The target was an RNA-binding S4 domain-containing protein from Actinomycetota.

Target sequence: MTSEPVIEVPIHDDAIRLGQLLKLSGVVEDGAEARELIQTGRVSVDGEVETRRAHQVAPGSRVELPGVVLTVVHAGTES

Starting nanobody binder, numbered sequentially along the chain: DVQLQASGGGSVQAGGSLRLSCVASQNIDIRYSVGWYRQVPGSQRERVALILGNLIRYAGSVEGRFTISRDNAKNSIYLQMNNLKPEDSAVYYCRAIFGTEYWGQGTQVTVSS

Predicted starting complex, target first:
């Protein structure tokens, strides 16, 4: 795959639901848009297509979209 | 704190074109999700277009007619609007997101039949 821009997305919890990650990053506006993007197979998590918007993503994971890669990072040790 | 200033609105006849510009007060780079929204009185704002990295999304009602672009060197976001229709009349806003959401002041677009 060609190198797409990689953007770090910090989270405060141990994990974030995939749909929430997309909203946090500004890719989608709401759950309906997130579900559409995820369920059509346009999103991969750690190299595998993920179709469940409630799938948990933890710091260290790569989330690939057409045109951009999101890497989830931990914002700190506090909850 | 990022301040966004939208400009380029105006009045045009149906079928015409306008180009909107949005200038940020500080460096906005590829990490920012940037977009254009529009709102008519009494309705919620709707997203018109978005860029994050190389990902570009448009509302179905404007696809093929509007083109979003960005120039990170000028801290600017653009919306080229072609083949304008009366239903495109609205106040247009730019938005940028990286951790925090920033909105510009609106610019009025009015399309006469």
């Amino acid at each position: 795959m060609t190198s797409e821009p990689v953007i770090e997305v910090p989270i405060h919890d141990d994990a974030i639901r995939l749909g929430q990650l997309l909203k946090l990053s500004g890719v989608v506006e709401d759950g309906a848009e997130a579900r559409e993007l995820i369920q059509t197979g346009r999103v991969s998590v750690d190299g595998e297509v993920e179709t469940r918007r409630a799938h948990q993503v933890a710091p260290g994971s790569r989330v690939e979209l057409p045109g951009v890669v999101l890497t989830v990072v931990h914002a700190g040790t506090e909850s | 704190d990022v301040q966004l200033q939208a400009s380029g609105g105006g009045s045009v006849q149906a079928g015409g074109s306008l180009r909107l510009s949005c200038v940020a007060s500080q460096n906005i780079d590829i990490r920012y999700s940037v977009g254009w929204y529009r709102q008519v009185p009494g309705s919620q704002r709707e997203r018109v277009a978005l860029i994050l990295g190389n990902l570009i999304r448009y509302a179905g009602s404007v696809e093929g007619r509007f083109t979003i672009s960005r120039d990170n060197a000028k801290n600017s976001i653009y919306l080229q609007m072609n083949n304008l229709k009366p239903e495109d009349s609205a106040v247009y806003y730019c938005r940028a997101i990286f951790g925090t959401e920033y909105w510009g002041q609106g610019t009025q677009v009015t399309v006469s039949s």

All structures and changes in binding were computational predictions, and none was checked by measurement.

The first trial changed binder Gly53 to Met in CDR2. Upon this replacement, the complex was predicted to form far less readily than with the parent, the best design so far. Gly53 had only grazed target Pro5, Gly67 and Val68, and the variant could not be placed with confidence. There was probably no room for a long side chain, and glycine stayed.

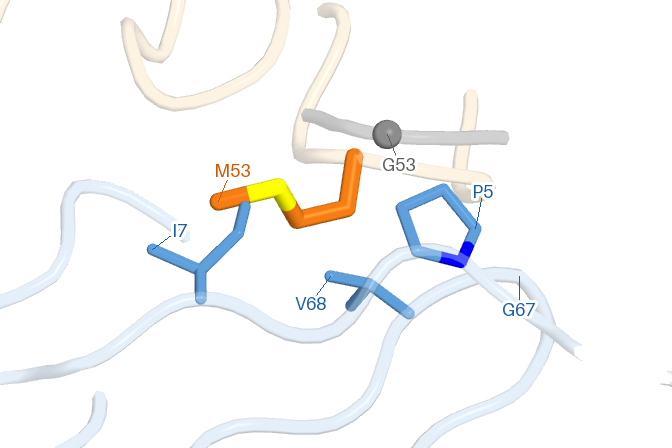
Gly53 to Met laid onto the parent's pose, with the old residue gray, the new one orange, and target Pro5, Ile7, Gly67 and Val68 blue. These views use one predicted model apiece and draw its polar contacts as dashes; only those that persist from model to model count as bonds in the text.

The binder's Arg31 to Gln variant, in CDR1, was modelled to engage the target about as strongly as the parent did. Arginine had just brushed target Ile7, whereas glutamine packed against it and hydrogen-bonded to the target backbone at Val6 and Glu8. Binder Ser33, however, lost its hydrogen bond and packing with target Gly26, which may have cancelled the gain. The parent was kept.

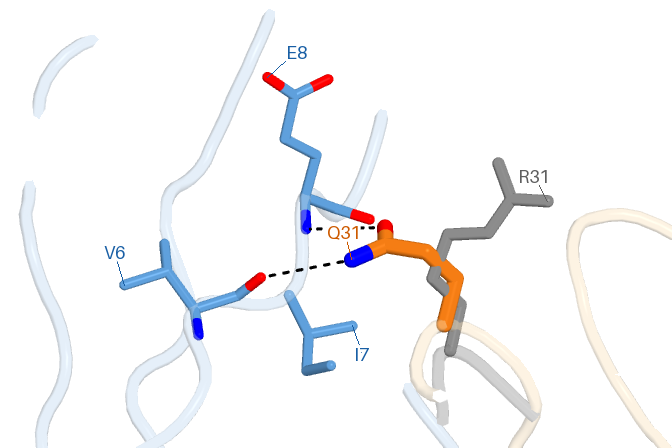
Arg31 to Gln beside target Val6, Ile7 and Glu8.

For Asn54 to Arg in the binder's CDR2, binding was expected to be weaker than the parent's. Asn54 had rested against target Pro5 and Gly67, with a hydrogen bond between its backbone and that of Gly67. The variant had no reliable pose, perhaps because arginine disturbed this close fit, and it was dropped.

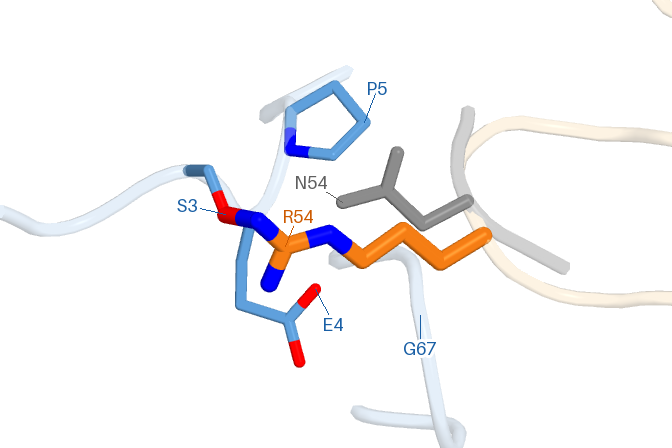
Asn54 to Arg near target Ser3, Glu4, Pro5 and Gly67.

With Ser33 to Asp in the binder's CDR1, the predicted strength of binding shrank sharply. Serine had lain against target Gly26 and hydrogen-bonded to its backbone, while aspartate gave no dependable model of the complex. A carboxylate was probably costly to bury against that loop. Serine was retained.

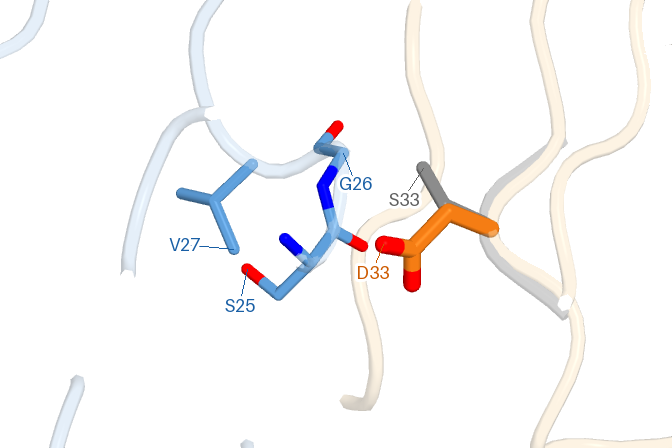
Ser33 to Asp laid onto the parent's pose, with target Ser25, Gly26 and Val27.

Changing binder Ser33 to Arg left the nanobody a much weaker binder in the prediction. No convincing arrangement replaced the serine's contact with target Gly26. Since both charges fared badly, the likelier need here was a small, neutral side chain. The parent stood.

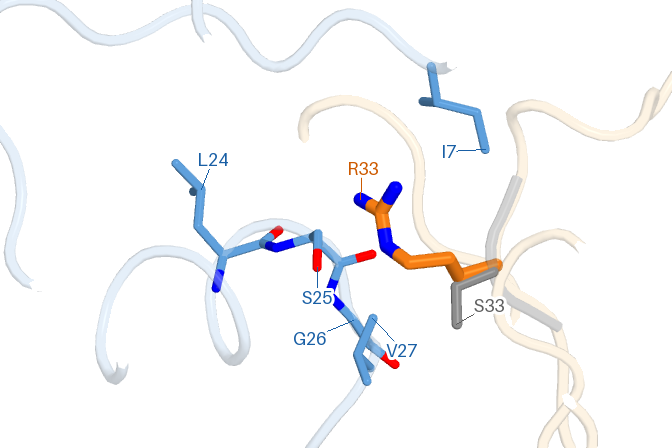
Ser33 to Arg laid onto the parent's pose, with target Ile7 and Leu24 through Val27.

The binder sequence containing Ile30 to Tyr, in CDR1, was computed to bind with roughly unchanged tightness. Isoleucine had leaned on target Pro5, and tyrosine kept that contact while also reaching target Ile7. The added packing brought no clear benefit, and the replacement was not carried forward.

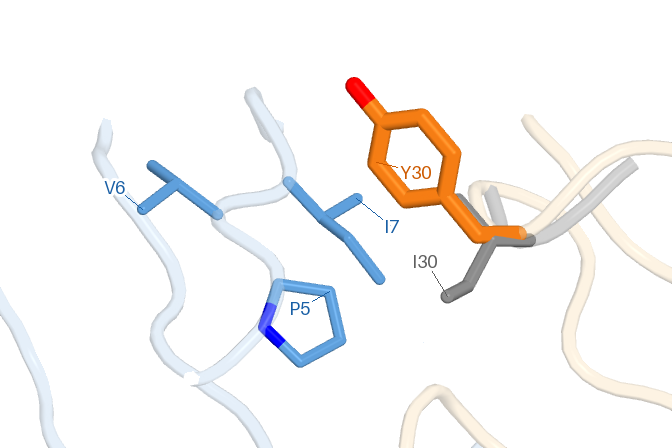
Ile30 to Tyr beside target Pro5, Val6 and Ile7.

Upon changing binder Ile97 to Lys in CDR3, the complex was predicted to form more readily. Isoleucine had scarcely reached target Leu24 and Gly26, whereas lysine packed against both. Its longer, flexible chain probably closed a gap where the target's helix gave way to a loop. This variant became the parent.

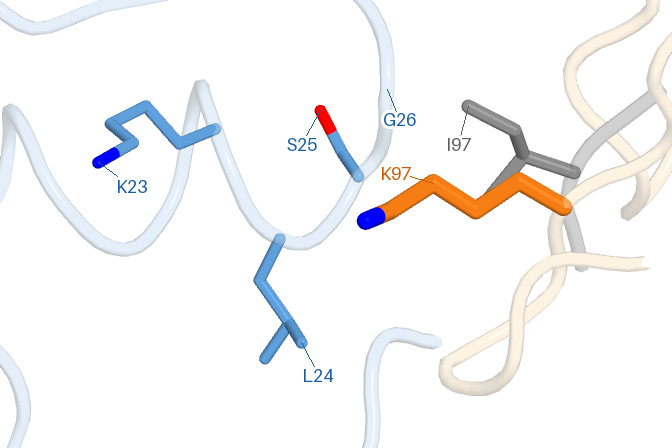
Ile97 to Lys with target Lys23, Leu24, Ser25 and Gly26.

The binder's Leu55 to Tyr variant, in CDR2, engaged the target more strongly in the model than the parent did. Leucine had contacted target Val27 and Pro66, while tyrosine lay against Val27 and Val68. The broad aromatic ring may have covered these hydrophobic valines better. Tyr55 joined Lys97 in the new parent.

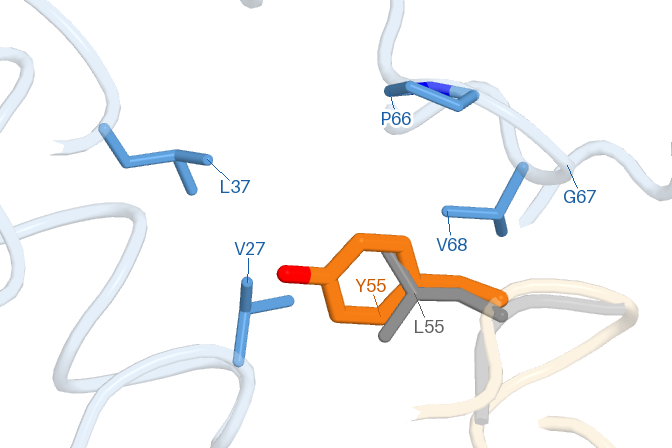
Leu55 to Tyr among target Val27, Leu37, Pro66, Gly67 and Val68.

For Leu52 to Thr in the binder's CDR2, expected binding was far weaker than the parent's. Leucine had packed against target Ile7, and with threonine the binder's position became uncertain. A shorter, more polar side chain presumably served this greasy surface poorly, and leucine stayed.

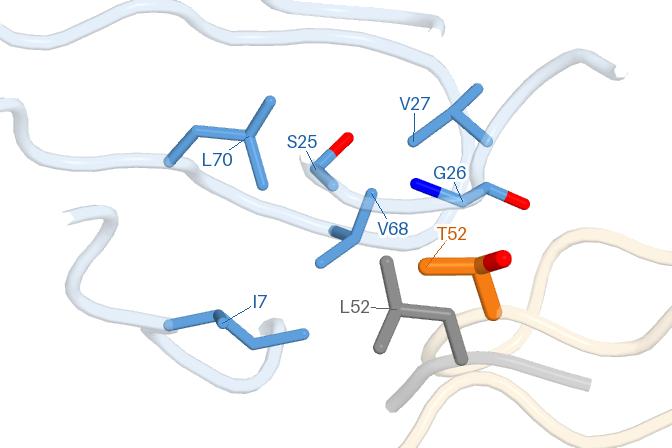
Leu52 to Thr near target Ile7, Val27, Val68 and Leu70.

When the next trial changed binder Tyr55 to Gly, the computed strength of binding fell steeply. The ring that had covered target Val27 and Val68 was gone, and no trustworthy pose emerged. Together with the leucine result, this suggested that the position rewarded hydrophobic bulk. Tyrosine was kept.

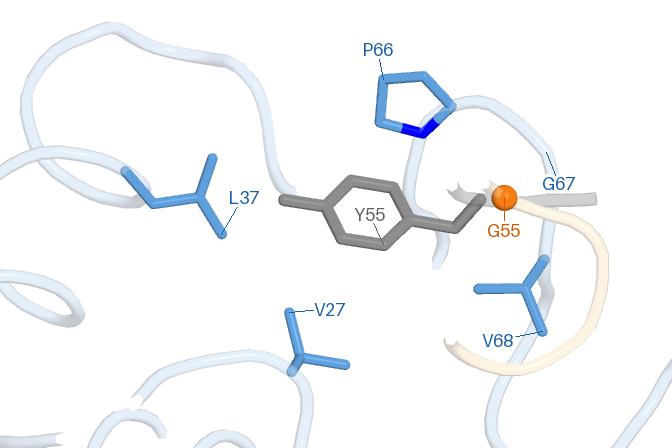
Tyr55 to Gly laid onto the parent's pose, with target Val27, Pro66 and Val68.

Leu50 to Pro, in the binder's CDR2, left it a weaker predicted binder. Leucine had rested on target Val27, but proline only skimmed target Glu29. Binder Leu52 picked up contact with Val27, while binder Arg47 lost its salt bridge to Glu29. Proline may have distorted the local backbone as well as removing packing, and it was not adopted.

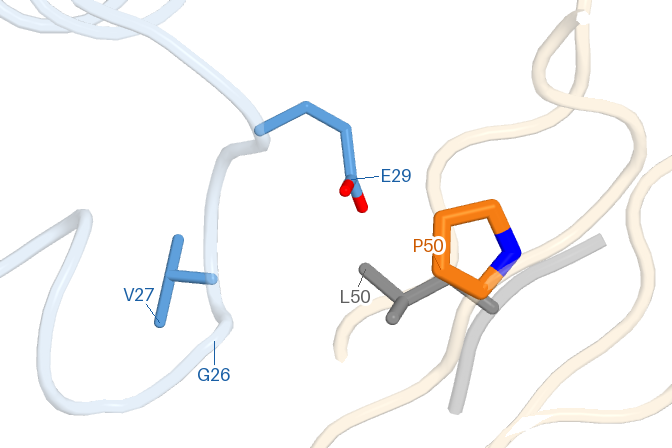
Leu50 to Pro beside target Gly26, Val27 and Glu29.

The binder sequence containing Ser33 to Glu was predicted to bind much more loosely. Serine's hydrogen bond and packing with target Gly26 gave way to an uncertain pose. Like aspartate and arginine, glutamate was larger than serine and charged, and either property could have been responsible. The parent was unchanged.

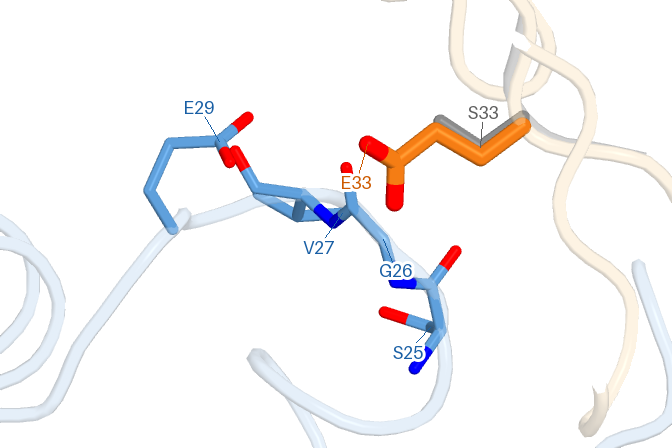
Ser33 to Glu laid onto the parent's pose, with target Ser25, Gly26, Val27 and Glu29.

Upon changing binder Leu52 to Ser, the modelled complex formed far less readily. Leucine had sat against target Ile7, whereas the serine variant could not be positioned reliably. As with threonine, a small hydroxyl-bearing residue seemed unable to stand in for a larger nonpolar one. Leucine remained.

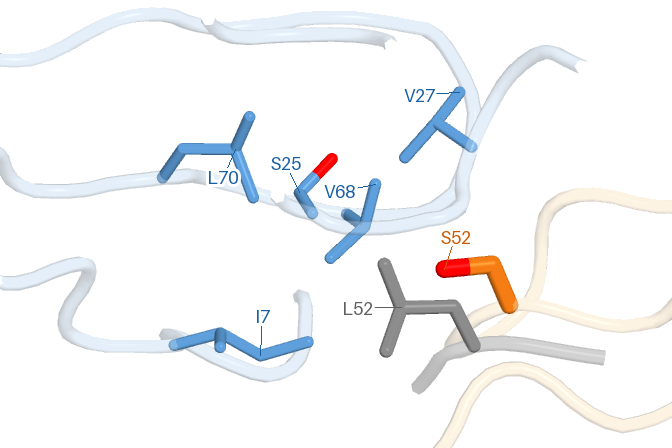
Leu52 to Ser near target Ile7, Val27, Val68 and Leu70.

The binder's Asn54 to Val variant was predicted to engage the target far less strongly than the parent did. In this parent, Asn54 hydrogen-bonded to target Glu4 in addition to its contacts with Pro5 and Gly67. Valine yielded no credible pose and was discarded. With arginine also disfavored, the site appeared to suit asparagine's compact polar shape, or the backbone turn it allowed.

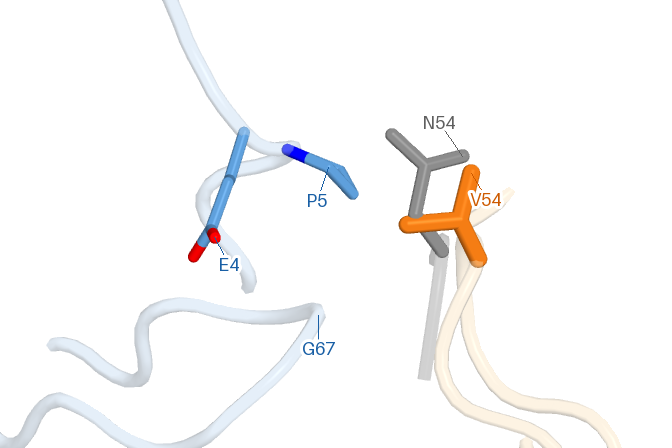
Asn54 to Val beside target Glu4, Pro5 and Gly67.

For binder Arg31 to Ala, binding was expected to be much weaker than the parent's. Arg31 by now packed against target Ile7, and the alanine variant had no well-defined placement. Since glutamine had been tolerated in an earlier parent, length probably mattered more than charge. Arginine was retained.

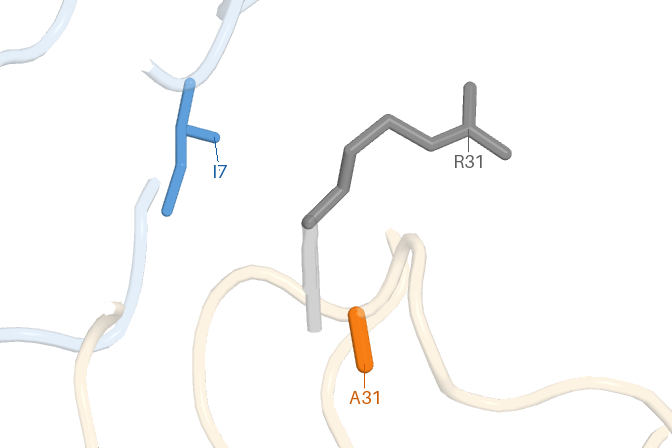
Arg31 to Ala laid onto the parent's pose, with target Ile7.

Binder Ser33 to Asp was tried again, now alongside Lys97 and Tyr55, and the predicted strength of binding dropped sharply. Serine had still held the backbone of target Gly26, and aspartate again left the pose in doubt. The gains elsewhere had apparently not relaxed this constraint, and serine stayed.

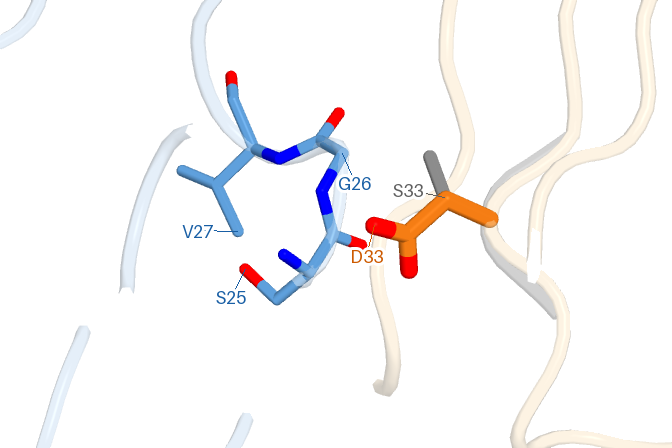
Ser33 to Asp laid onto this parent's pose, with target Ser25, Gly26 and Val27.

Phe98 to Met, in the binder's CDR3, left it about as good a binder in the prediction. Phenylalanine had lain against target Pro10, while methionine made no lasting contact with the target. That packing therefore seemed to contribute little. The parent was kept.

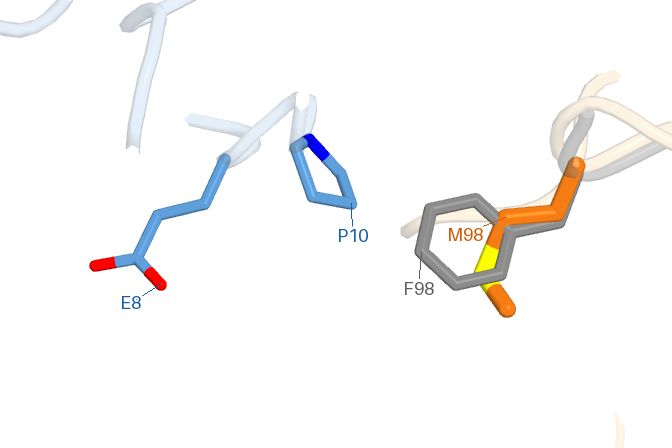
Phe98 to Met near target Glu8 and Pro10.

The binder sequence containing Phe98 to His was computed to bind more tightly. Histidine made only glancing contact with target Glu8 and Pro10, in place of phenylalanine's packing against Pro10, but binder Lys97 gained a hydrogen bond to the backbone of target Lys23. Histidine's own contacts did not explain the gain, which may have come from better seating of its neighbor. The replacement was kept.

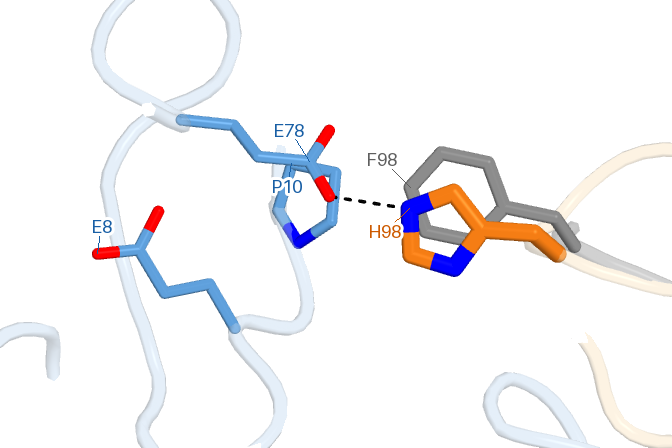
Phe98 to His near target Glu8, Pro10 and Glu78.

The best design overall carried the binder replacements Leu55 to Tyr, Ile97 to Lys and Phe98 to His. It was predicted to bind far better than the starting nanobody, with moderate confidence in the modelled interface.

Final sequence: DVQLQASGGGSVQAGGSLRLSCVASQNIDIRYSVGWYRQVPGSQRERVALILGNYIRYAGSVEGRFTISRDNAKNSIYLQMNNLKPEDSAVYYCRAKHGTEYWGQGTQVTVSS

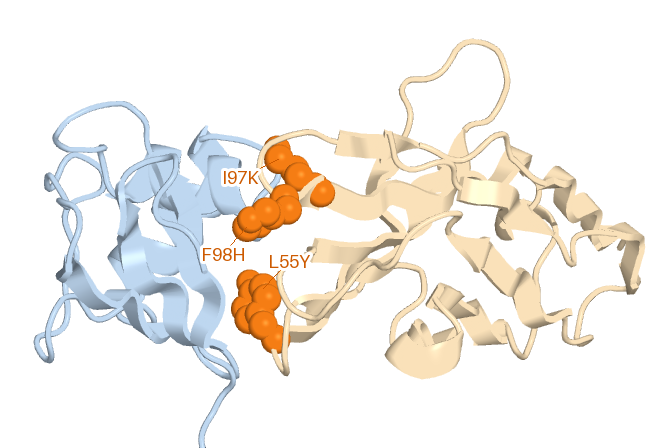
The whole final complex, with the target pale blue, the binder pale orange, and binder Tyr55, Lys97 and His98 as orange spheres.

Against this target, the predictions favored hydrophobic cover for Ile7, Val27 and Val68, supplied by binder Leu50, Leu52 and the aromatic Tyr55, with a long side chain such as arginine or glutamine at binder position 31. They favored compact polar residues against the target's loops: binder Ser33 at target Gly26, and binder Asn54 at target Glu4, Pro5 and Gly67. In CDR3 they preferred Lys97, reaching target Lys23, Leu24 and Gly26, with binder His98 beside it. Target Glu29 and Glu33 were met by salt bridges from binder Arg47, Arg57 and Arg95, and Glu29 also by a hydrogen bond from binder Tyr37, although no trial varied these residues. Binder position 30 accepted isoleucine or tyrosine. The predictions argued against bulk at binder position 53, larger charged residues at 33, arginine or valine at 54, proline at 50, and small side chains at 31, 52 or 55.